# How a nanobody holds the target around Arg19, Met53 and Lys63

## The starting pose

What does the binder face? The target is a YjcQ family protein from Priestia, and the chain shown may be only one domain of it.

Target sequence: MNREKIRYSILKEIDNGNRPLHTEYEITQNEFCDIIQNFIDEGLLANAKVERMGSNKRVALIKGSRVTTEGKEYLSKNTAWSKAYSLAKEIRDWVK

The binder is a nanobody of 113 residues, numbered sequentially along the chain rather than by an antibody scheme.

Starting nanobody: QVQLQESGGGLVQPGGSLRLSCAASGTWDGEGIHGWYRQAPGKERELVASIYGFKIITYAESVEGRFTISRDNVKNTLYLQMNSLKPEDTAMYYCRDPDGDSWGQGTQVTVSS

Predicted structure:
Amino acid sequence: MNREKIRYSILKEIDNGNRPLHTEYEITQNEFCDIIQNFIDEGLLANAKVERMGSNKRVALIKGSRVTTEGKEYLSKNTAWSKAYSLAKEIRDWVK
Amino acid sequence: QVQLQESGGGLVQPGGSLRLSCAASGTWDGEGIHGWYRQAPGKERELVASIYGFKIITYAESVEGRFTISRDNVKNTLYLQMNSLKPEDTAMYYCRDPDGDSWGQGTQVTVSS
Repeated sequence: MNREKIRYSILKEIDNGNRPLHTEYEITQNEFCDIIQNFIDEGLLANAKVERMGSNKRVALIKGSRVTTEGKEYLSKNTAWSKAYSLAKEIRDWVK
Repeated sequence: QVQLQESGGGLVQPGGSLRLSCAASGTWDGEGIHGWYRQAPGKERELVASIYGFKIITYAESVEGRFTISRDNVKNTLYLQMNSLKPEDTAMYYCRDPDGDSWGQGTQVTVSS
């Protein structure tokens, strides 16, 4: 599965007010947490956290998060993807 | 601002059960409270159970198989069912609104013979 398409979809779903699930992308929860942490580190997503749970698990806390101005620019820069994403009916169709 | 009230703690013997509740008042944004934390004396708070998107449930290894998180969306209440309790589960238990940095007073769980 294309990681850049997965990143785009996750951030776009958050911007749309949705709650993307790692199972929708056939990725692990740990990979999902990596993507969320990268958004935080790159300044694309605010008010999100990735927390440790025990020794080997992480969870993403994205309730109340928002896509920043920089994140919205990231989403809009690829005009072909922006248009194609709006036409996709399911996330599976986008990421294949 | 959401106000959180934990309840349901108490003193139980090893092997016993308790059900904790976390009620939210004020505006609730649909996902509400995400999880349960606990803090034993002299230890850092730790996240022990989490629920994301009403579907993705995660437990710390130390409680998996014994604790169950659930949520009542009508009552805006988060629950933690604790079974097969052990002395190491003794702690103050908290729920938390992810948007807030403050913690409530919590509810004490004590597991002792």

How much of this is measured? None of it: the structures are modelled, and every effect on binding is read from a computed score of the interface, not from an experiment.

How does the starting design sit? In the model, CDR2 and the framework next to it lie along the target's strand residues 51 to 61. Binder Thr58 hydrogen-bonds to target Gln29 and packs against Met53, Lys57 and Val59, while the backbone of binder Tyr59 bonds to Lys57. Nearby, Tyr37 bonds to Glu51, Leu47 packs on Met53, Glu61 bonds to Asn56, and Glu64 forms a salt bridge with Lys57. Further along CDR2, Tyr52 covers Arg19, Leu21 and Ile62, and Ile56 rests on His22.

CDR1 and CDR3 bring mostly charge. Asp29, Asp97 and Asp99 pair with Lys63, and Glu31 pairs with Arg19. Pro98 also packs on Lys63, while Arg96 sits close to Lys49, a residue of like charge. This design is the first baseline.

## CDR1 beside Arg19 and Lys63

What happens when two acidic CDR1 residues become hydrophobic, in the mutant Asp29Trp + Glu31Ile? Predicted affinity decreases sharply, and the baseline stays. Asp29 had a salt bridge with Lys63, and Glu31 had one with Arg19. The model settles on no reliable pose for either replacement, so no new contacts can be read. Greasy side chains probably suit this positively charged patch poorly, but the pair doesn't show which mutation matters more.

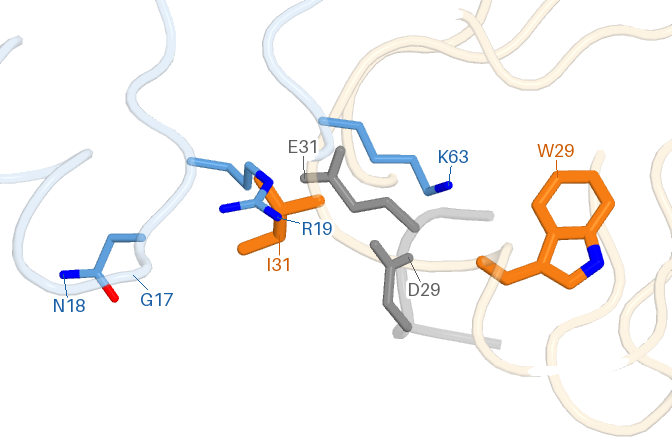
Close-up of Asp29Trp + Glu31Ile laid onto the earlier design's pose, with old side chains gray, new ones orange and the target's Gly17, Asn18, Arg19 and Lys63 blue. Here and below, any dashes link polar atoms that lie close in one sampled model; the text goes by what most predictions agree on, which may be fewer bonds.

Does a single added methyl group matter at the neighboring glycine, in Gly32Ala? Computed binding stays about level, and the baseline is kept. Gly32 only brushes Lys63 to begin with, and Ala32 makes no lasting contact with the target. So small a change at the edge of the interface plausibly has little to gain or lose.

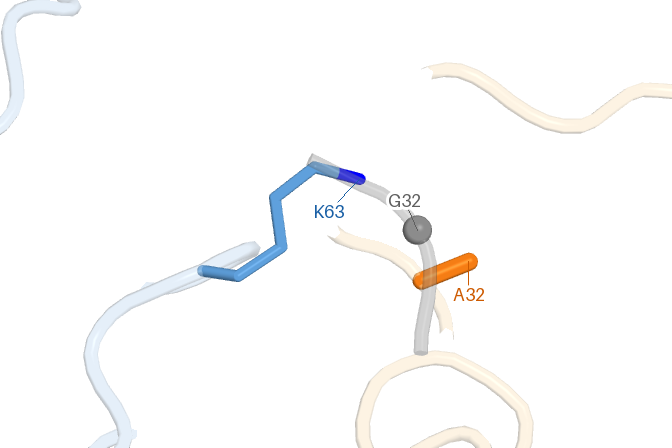
Close-up of Gly32Ala, with the target's Lys63 drawn.

What if Asp29 becomes a small polar residue while a CDR2 tyrosine becomes acidic, in Asp29Ser + Tyr59Asp? This mutant is much less likely to bind, by the model, so it is set aside. Asp29 gives up its salt bridge with Lys63. Tyr59 had met Lys57 through its backbone, not its ring, and neither new residue is placed with confidence. The contacts don't reveal which mutation does the harm.

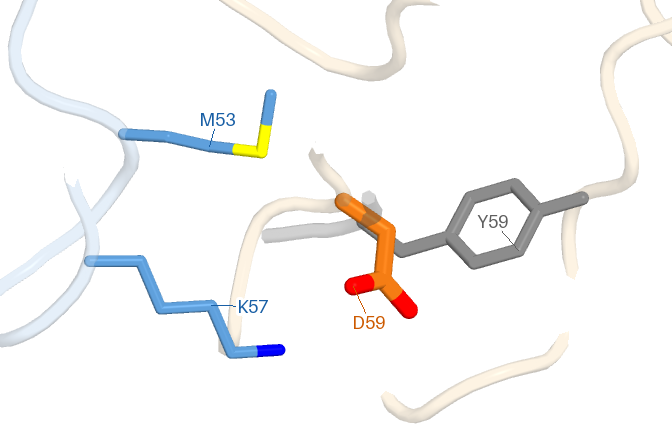
Close-up of Tyr59Asp laid onto the earlier design's pose, with the target's Met53 and Lys57 drawn.

## CDR2 and CDR3 between His22 and Leu61

Is the hydroxyl of Tyr52 needed, or will the bare ring of Tyr52Phe do? The mutation is predicted to impair binding, and the baseline remains. Tyr52 packs on Arg19, Leu21 and Ile62, and its side chain bonds to the backbone of Pro20. Phenylalanine has no hydroxyl with which to make that bond, which may explain part of the loss. Its own pose is uncertain, so its packing can't be judged.

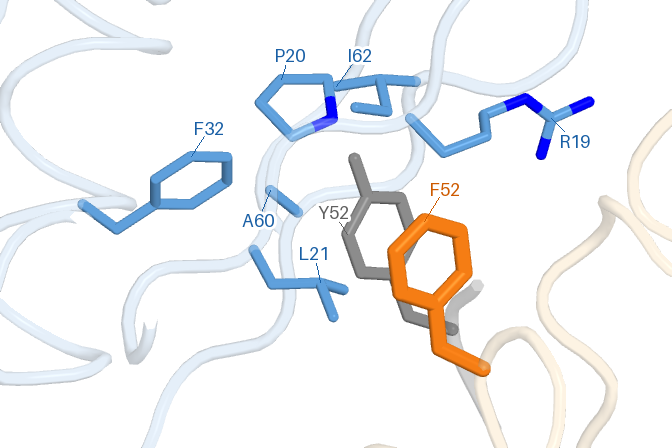
Close-up of Tyr52Phe, with the target's Arg19, Pro20, Leu21, Phe32, Ala60 and Ile62 drawn.

How does a long, charged side chain fare at the tip of CDR3, in Pro98Arg? It is expected to reduce affinity, and isn't carried forward. Pro98 packs on Lys63, whereas Arg98 packs on Leu61 instead. Elsewhere, binder Glu61 loses its hydrogen bond to Asn56. A likely reason is that leucine offers nothing to balance arginine's charge.

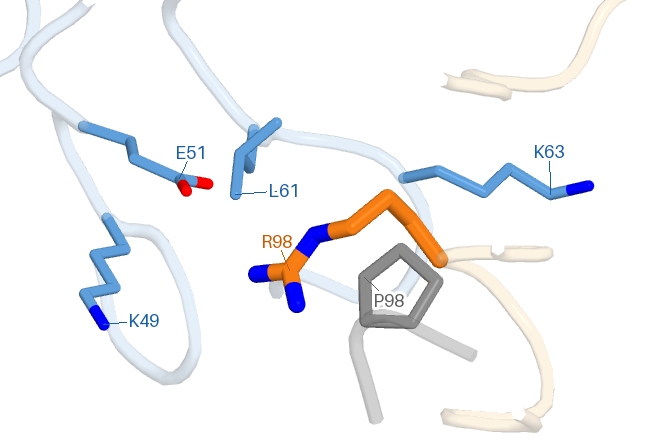
Close-up of Pro98Arg, with the target's Lys49, Glu51, Leu61 and Lys63 drawn.

Can CDR1 and CDR2 both gain from larger side chains, in Gly32Asn + Ile56Phe? Computed binding goes down, and the baseline holds. Locally the contacts grow: Asn32 packs on Lys63 and bonds to its backbone, and Phe56 covers Gln29 as well as His22. But Glu31 loses its salt bridge with Arg19, and Tyr52 loses both its bond to Pro20 and its packing on Ile62. The added bulk may disturb these neighbors, though the pair leaves the culprit open.

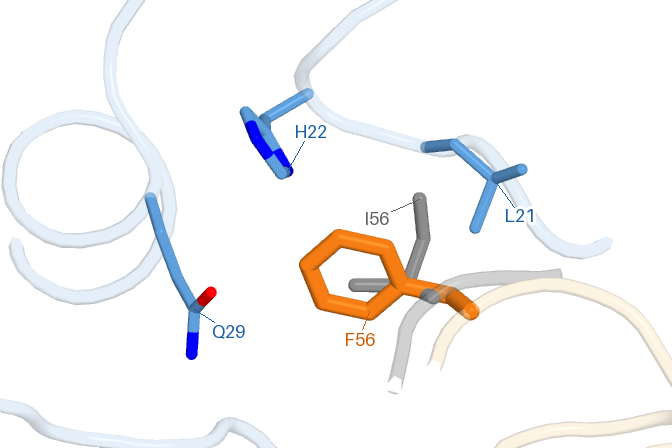
Close-up of Ile56Phe, with the target's Leu21, His22 and Gln29 drawn.

What does a flexible, uncharged side chain do at the CDR3 tip, in Pro98Met? Predicted affinity increases, and this mutant becomes the new baseline. Met98 leaves Lys63 and packs on Leu61, the same residue Arg98 reached. The gain comes despite losses elsewhere: Glu31 no longer touches Arg19, and Tyr52 gives up its bond to Pro20. Methionine and leucine are both nonpolar, which probably makes this a better match than arginine's charge.

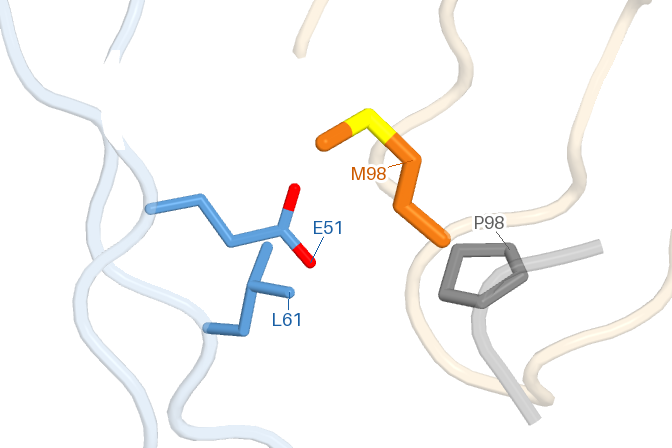
Close-up of Pro98Met, with the old binder laid onto the new pose and the target's Glu51 and Leu61 drawn.

## The strand around Met53 and Lys57

How much does the side chain of Thr58 contribute, if Thr58Gly removes it? The mutant is less likely to bind, by the model, and is dropped. Thr58 bonds to Gln29 and packs on Met53, while Gly58 only grazes Met53. Lys55 and Ile57 of the binder pick up contacts with Leu21, Gln29 and Val59, but Ile56 loses His22. With no side chain, glycine can't replace threonine's polar and packing contacts, which fits the decline.

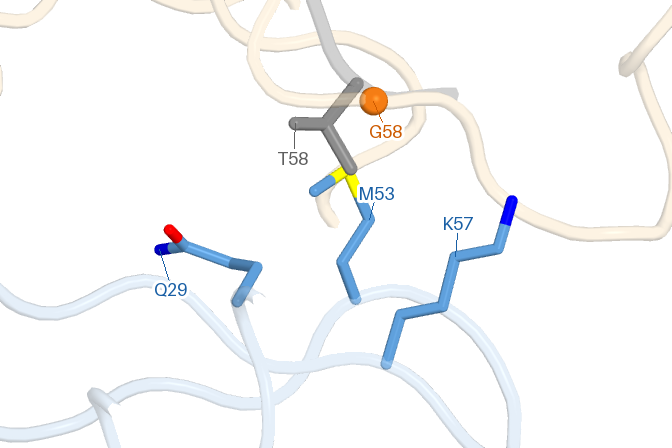
Close-up of Thr58Gly, with the target's Gln29, Met53 and Lys57 drawn.

Does Gly32Ala behave differently on the newer baseline? The model again sees practically no change, and the baseline stands. Position 32 now lies near Arg19, and both glycine and alanine barely reach it. Ile56 picks up packing on Leu21, but that adds no clear benefit.

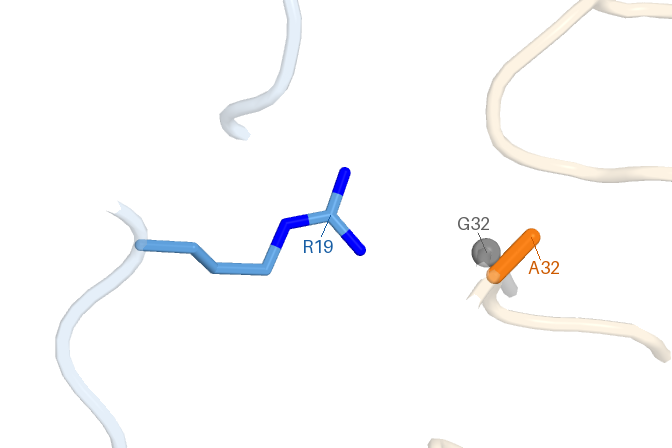
Close-up of Gly32Ala, with the target's Arg19 drawn.

What if position 58 receives a long, positive side chain, in Thr58Arg? It is predicted to impair binding severely, so the baseline keeps its threonine. Binder Arg58 packs on Gln29, Met53 and Lys57, and bonds to the backbone of the target's own Arg58. It loses threonine's hydrogen bond to Gln29, however. Bringing a positive charge up to Lys57 and the target's Arg58 is probably unfavorable, even with more surface in contact.

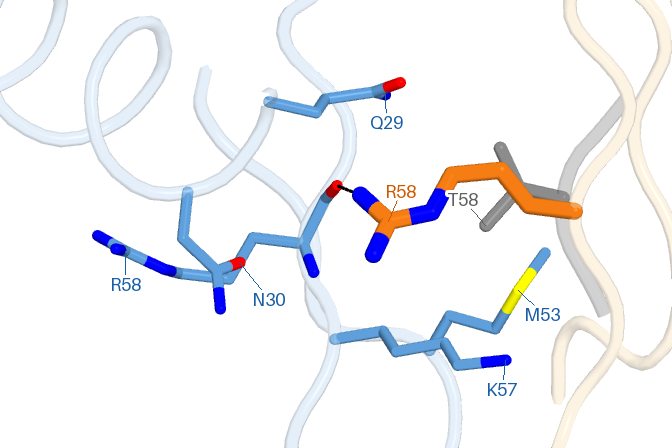
Close-up of Thr58Arg, with the target's Gln29, Asn30, Met53, Lys57 and Arg58 drawn.

What do a CDR2 proline and a CDR3 tyrosine do together, in Ile56Pro + Arg96Tyr? Computed binding falls steeply, and the mutant is discarded. In the baseline, Ile56 packs on His22 and Arg96 forms a salt bridge with Glu51. Neither replacement has a trustworthy pose. Tyrosine lacks the positive charge needed to pair with Glu51, a plausible part of the loss, but the proline may matter as much.

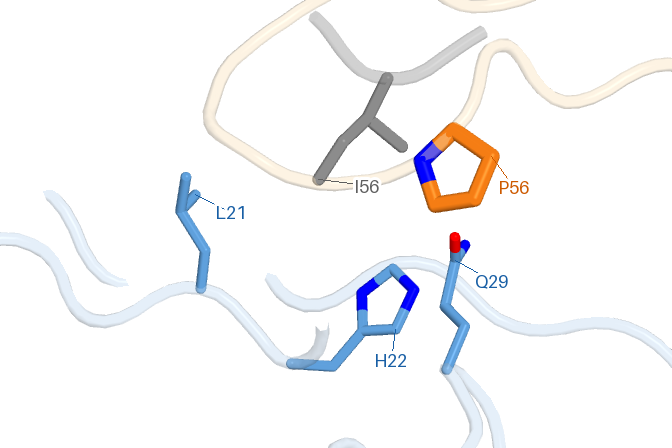
Close-up of Ile56Pro laid onto the earlier design's pose, with the target's Leu21, His22 and Gln29 drawn.

Can CDR2 accept a slightly smaller aliphatic residue and a different ring, in Ile56Val + Tyr59His? Predicted affinity is essentially unchanged, and the baseline is retained. Val56 still packs on His22, and the backbone of His59 still bonds to Lys57. Lys55 gains packing on Leu21. Since the main contacts at both positions survive, a flat result makes sense.

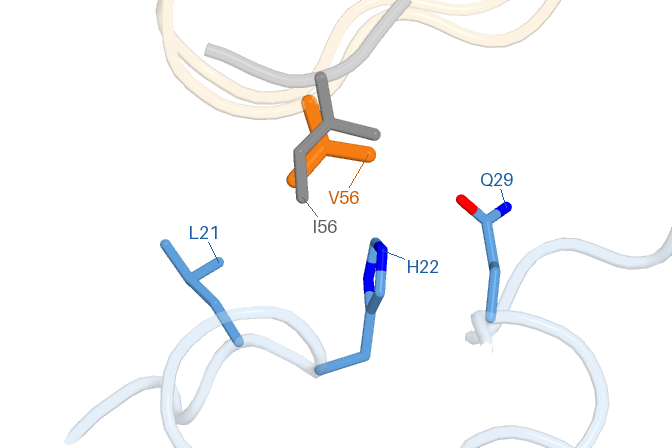
Close-up of Ile56Val, with the target's Leu21, His22 and Gln29 drawn.

## The hydrophobic patch at Leu21, Val59 and Leu61

Is a greasy residue required at the end of CDR1, or will Ile33Ser serve? Computed binding barely moves, and the baseline stays put. Ile33 packs on Leu61, while the smaller, polar Ser33 hardly reaches it. Less packing would suggest a cost, so the contacts don't explain why the model sees none.

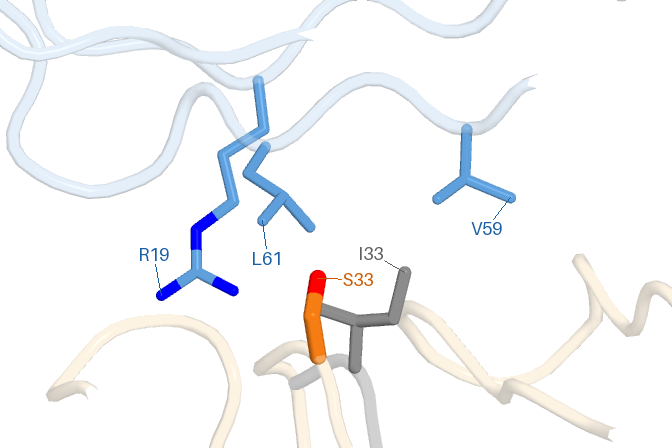
Close-up of Ile33Ser, with the target's Arg19, Val59 and Leu61 drawn.

What follows when CDR1 loses a charge and CDR2 loses a ring, in Asp29Asn + Tyr52Ile? The pair is expected to enhance affinity, and it becomes the new baseline. Asn29 no longer holds Lys63, so Asp29's salt bridge is gone. Ile52 keeps tyrosine's packing on Leu21 but not on Arg19, and Ile56 now reaches Leu21 too. Nonpolar contact with Leu21 may help, but the two mutations arrive together and their shares can't be separated.

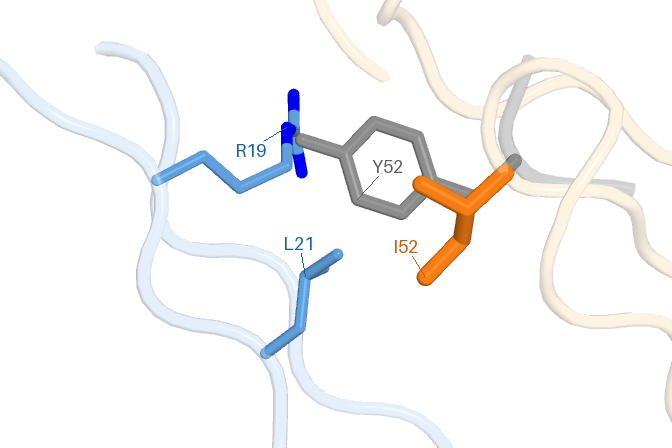
Close-up of Tyr52Ile, with the target's Arg19 and Leu21 drawn.

Would an aromatic, polar side chain suit position 58, in Thr58His? The mutation is expected to reduce affinity, and threonine stays in the baseline. His58 packs on Gln29 and Met53, but the hydrogen bond to Gln29 and the packing on Lys57 both disappear. As with glycine and arginine here, losing that bond is a reasonable suspect.

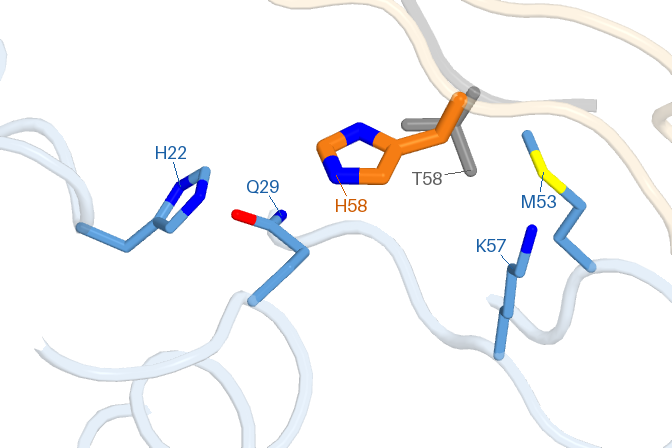
Close-up of Thr58His, with the target's His22, Gln29, Met53 and Lys57 drawn.

What does proline do at the start of CDR2, in Ser50Pro? Binding is predicted to suffer badly, and the baseline is unaltered. Ser50 only skims Met53 and Val59, and Pro50 has no dependable pose. So little contact is at stake that the recorded contacts can't account for such a large drop.

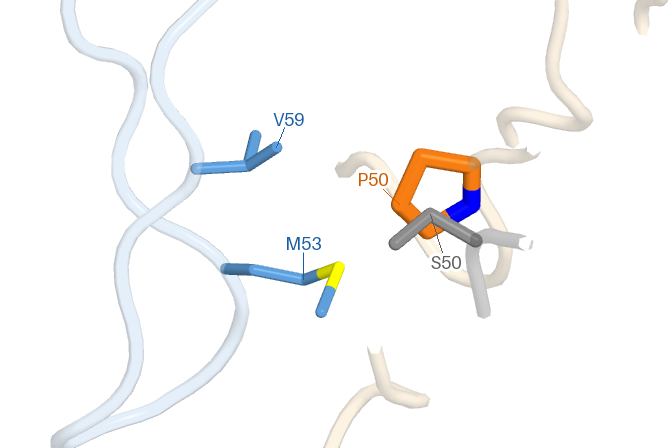
Close-up of Ser50Pro, with the target's Met53 and Val59 drawn.

Does position 52 work as well with a polar side chain, in Ile52Asn? By the model, this mutant is less likely to bind, and Ile52 remains. Isoleucine packs on Leu21, whereas Asn52 scarcely touches it. Phe54 moves onto Arg19 and Leu21, and Thr58 gains Val59, yet these don't make up the difference. A polar amide is probably a poor partner for leucine.

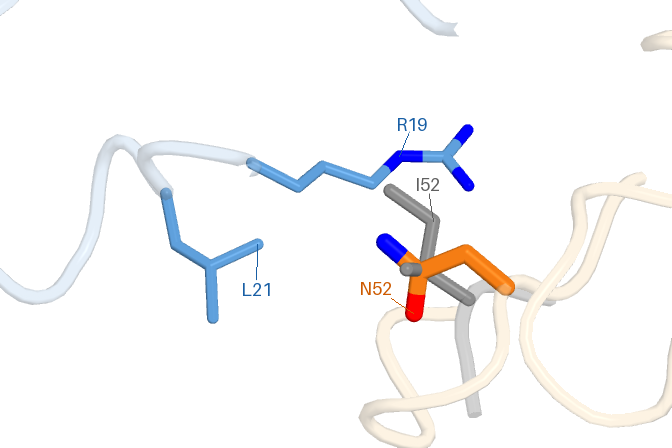
Close-up of Ile52Asn, with the target's Arg19 and Leu21 drawn.

What does moving one methyl branch change, in Ile33Leu? Computed binding goes up, and the mutant becomes the baseline. Leu33 packs on Val59 as well as Leu61, while Ile33 reached only Leu61. Ile52 also gains Arg19, though Ile56 lets go of Leu21. The wider nonpolar contact offers a plausible reason.

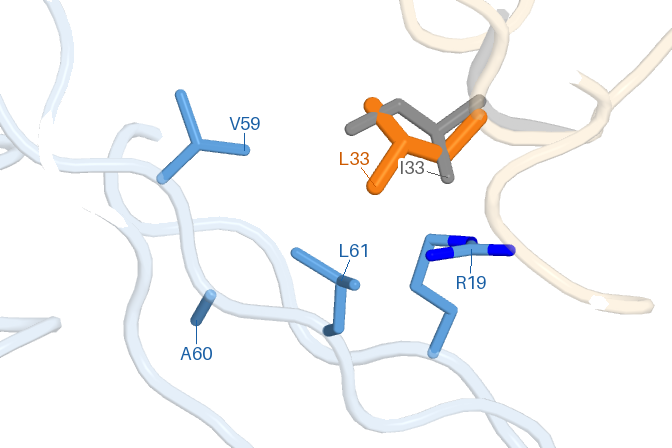
Close-up of Ile33Leu, with the target's Arg19, Val59, Ala60 and Leu61 drawn.

## The final interface

Which design stands at the end? The last baseline is the best overall, with a predicted affinity far above the start. It carries Asp29Asn, Ile33Leu, Tyr52Ile and Pro98Met.

Final nanobody: QVQLQESGGGLVQPGGSLRLSCAASGTWNGEGLHGWYRQAPGKERELVASIIGFKIITYAESVEGRFTISRDNVKNTLYLQMNSLKPEDTAMYYCRDMDGDSWGQGTQVTVSS

Its modelled interface is confident. Leu33 and Met98 meet at Leu61, Ile52 packs on Arg19 and Leu21, and Arg96 pairs with Glu51. Asp99, which began on Lys63, now forms its salt bridge with Arg19 and packs on Lys63.

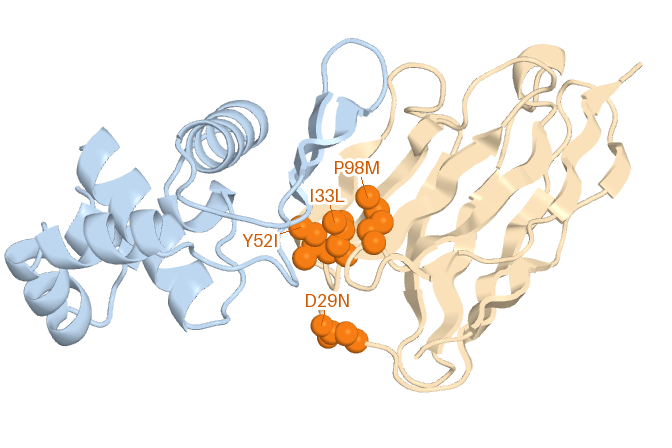
The whole final complex, with the target pale blue, the binder pale orange and the side chains that differ from the start shown as orange spheres.

## What this target wants from a binder

Where do the predictions favor nonpolar side chains? They favor them opposite Leu21, Val59 and Leu61. Leucine at 33 and methionine at 98 are the clearest choices, since each improves the model's verdict on its own. Serine at 33 is tolerated on an earlier baseline, so that site is forgiving. At 52, isoleucine is better than asparagine, though its advantage over tyrosine comes bundled with Asp29Asn. At 56, isoleucine serves well on His22 and valine seems an acceptable stand-in.

Where does polarity or charge belong? Threonine at 58 is the firmest case: glycine, arginine and histidine all lose its bond to Gln29, and all fare worse. Arg96 facing Glu51, Glu64 facing Lys57 and Asp99 facing Arg19 are sensible pairs to keep, although only Arg96 is tested, and only alongside another mutation. The salt bridges of Asp29 and Glu31 look dispensable, because better-ranked designs lack them.

What is best avoided? The predictions speak against positive charge at 58 and 98, and against proline at 50. They also caution against proline at 56 and aspartate at 59, though each is seen only within a losing pair. Nor is more contact always better: Arg58 touches more of the target than threonine does, and is still predicted to bind far less well.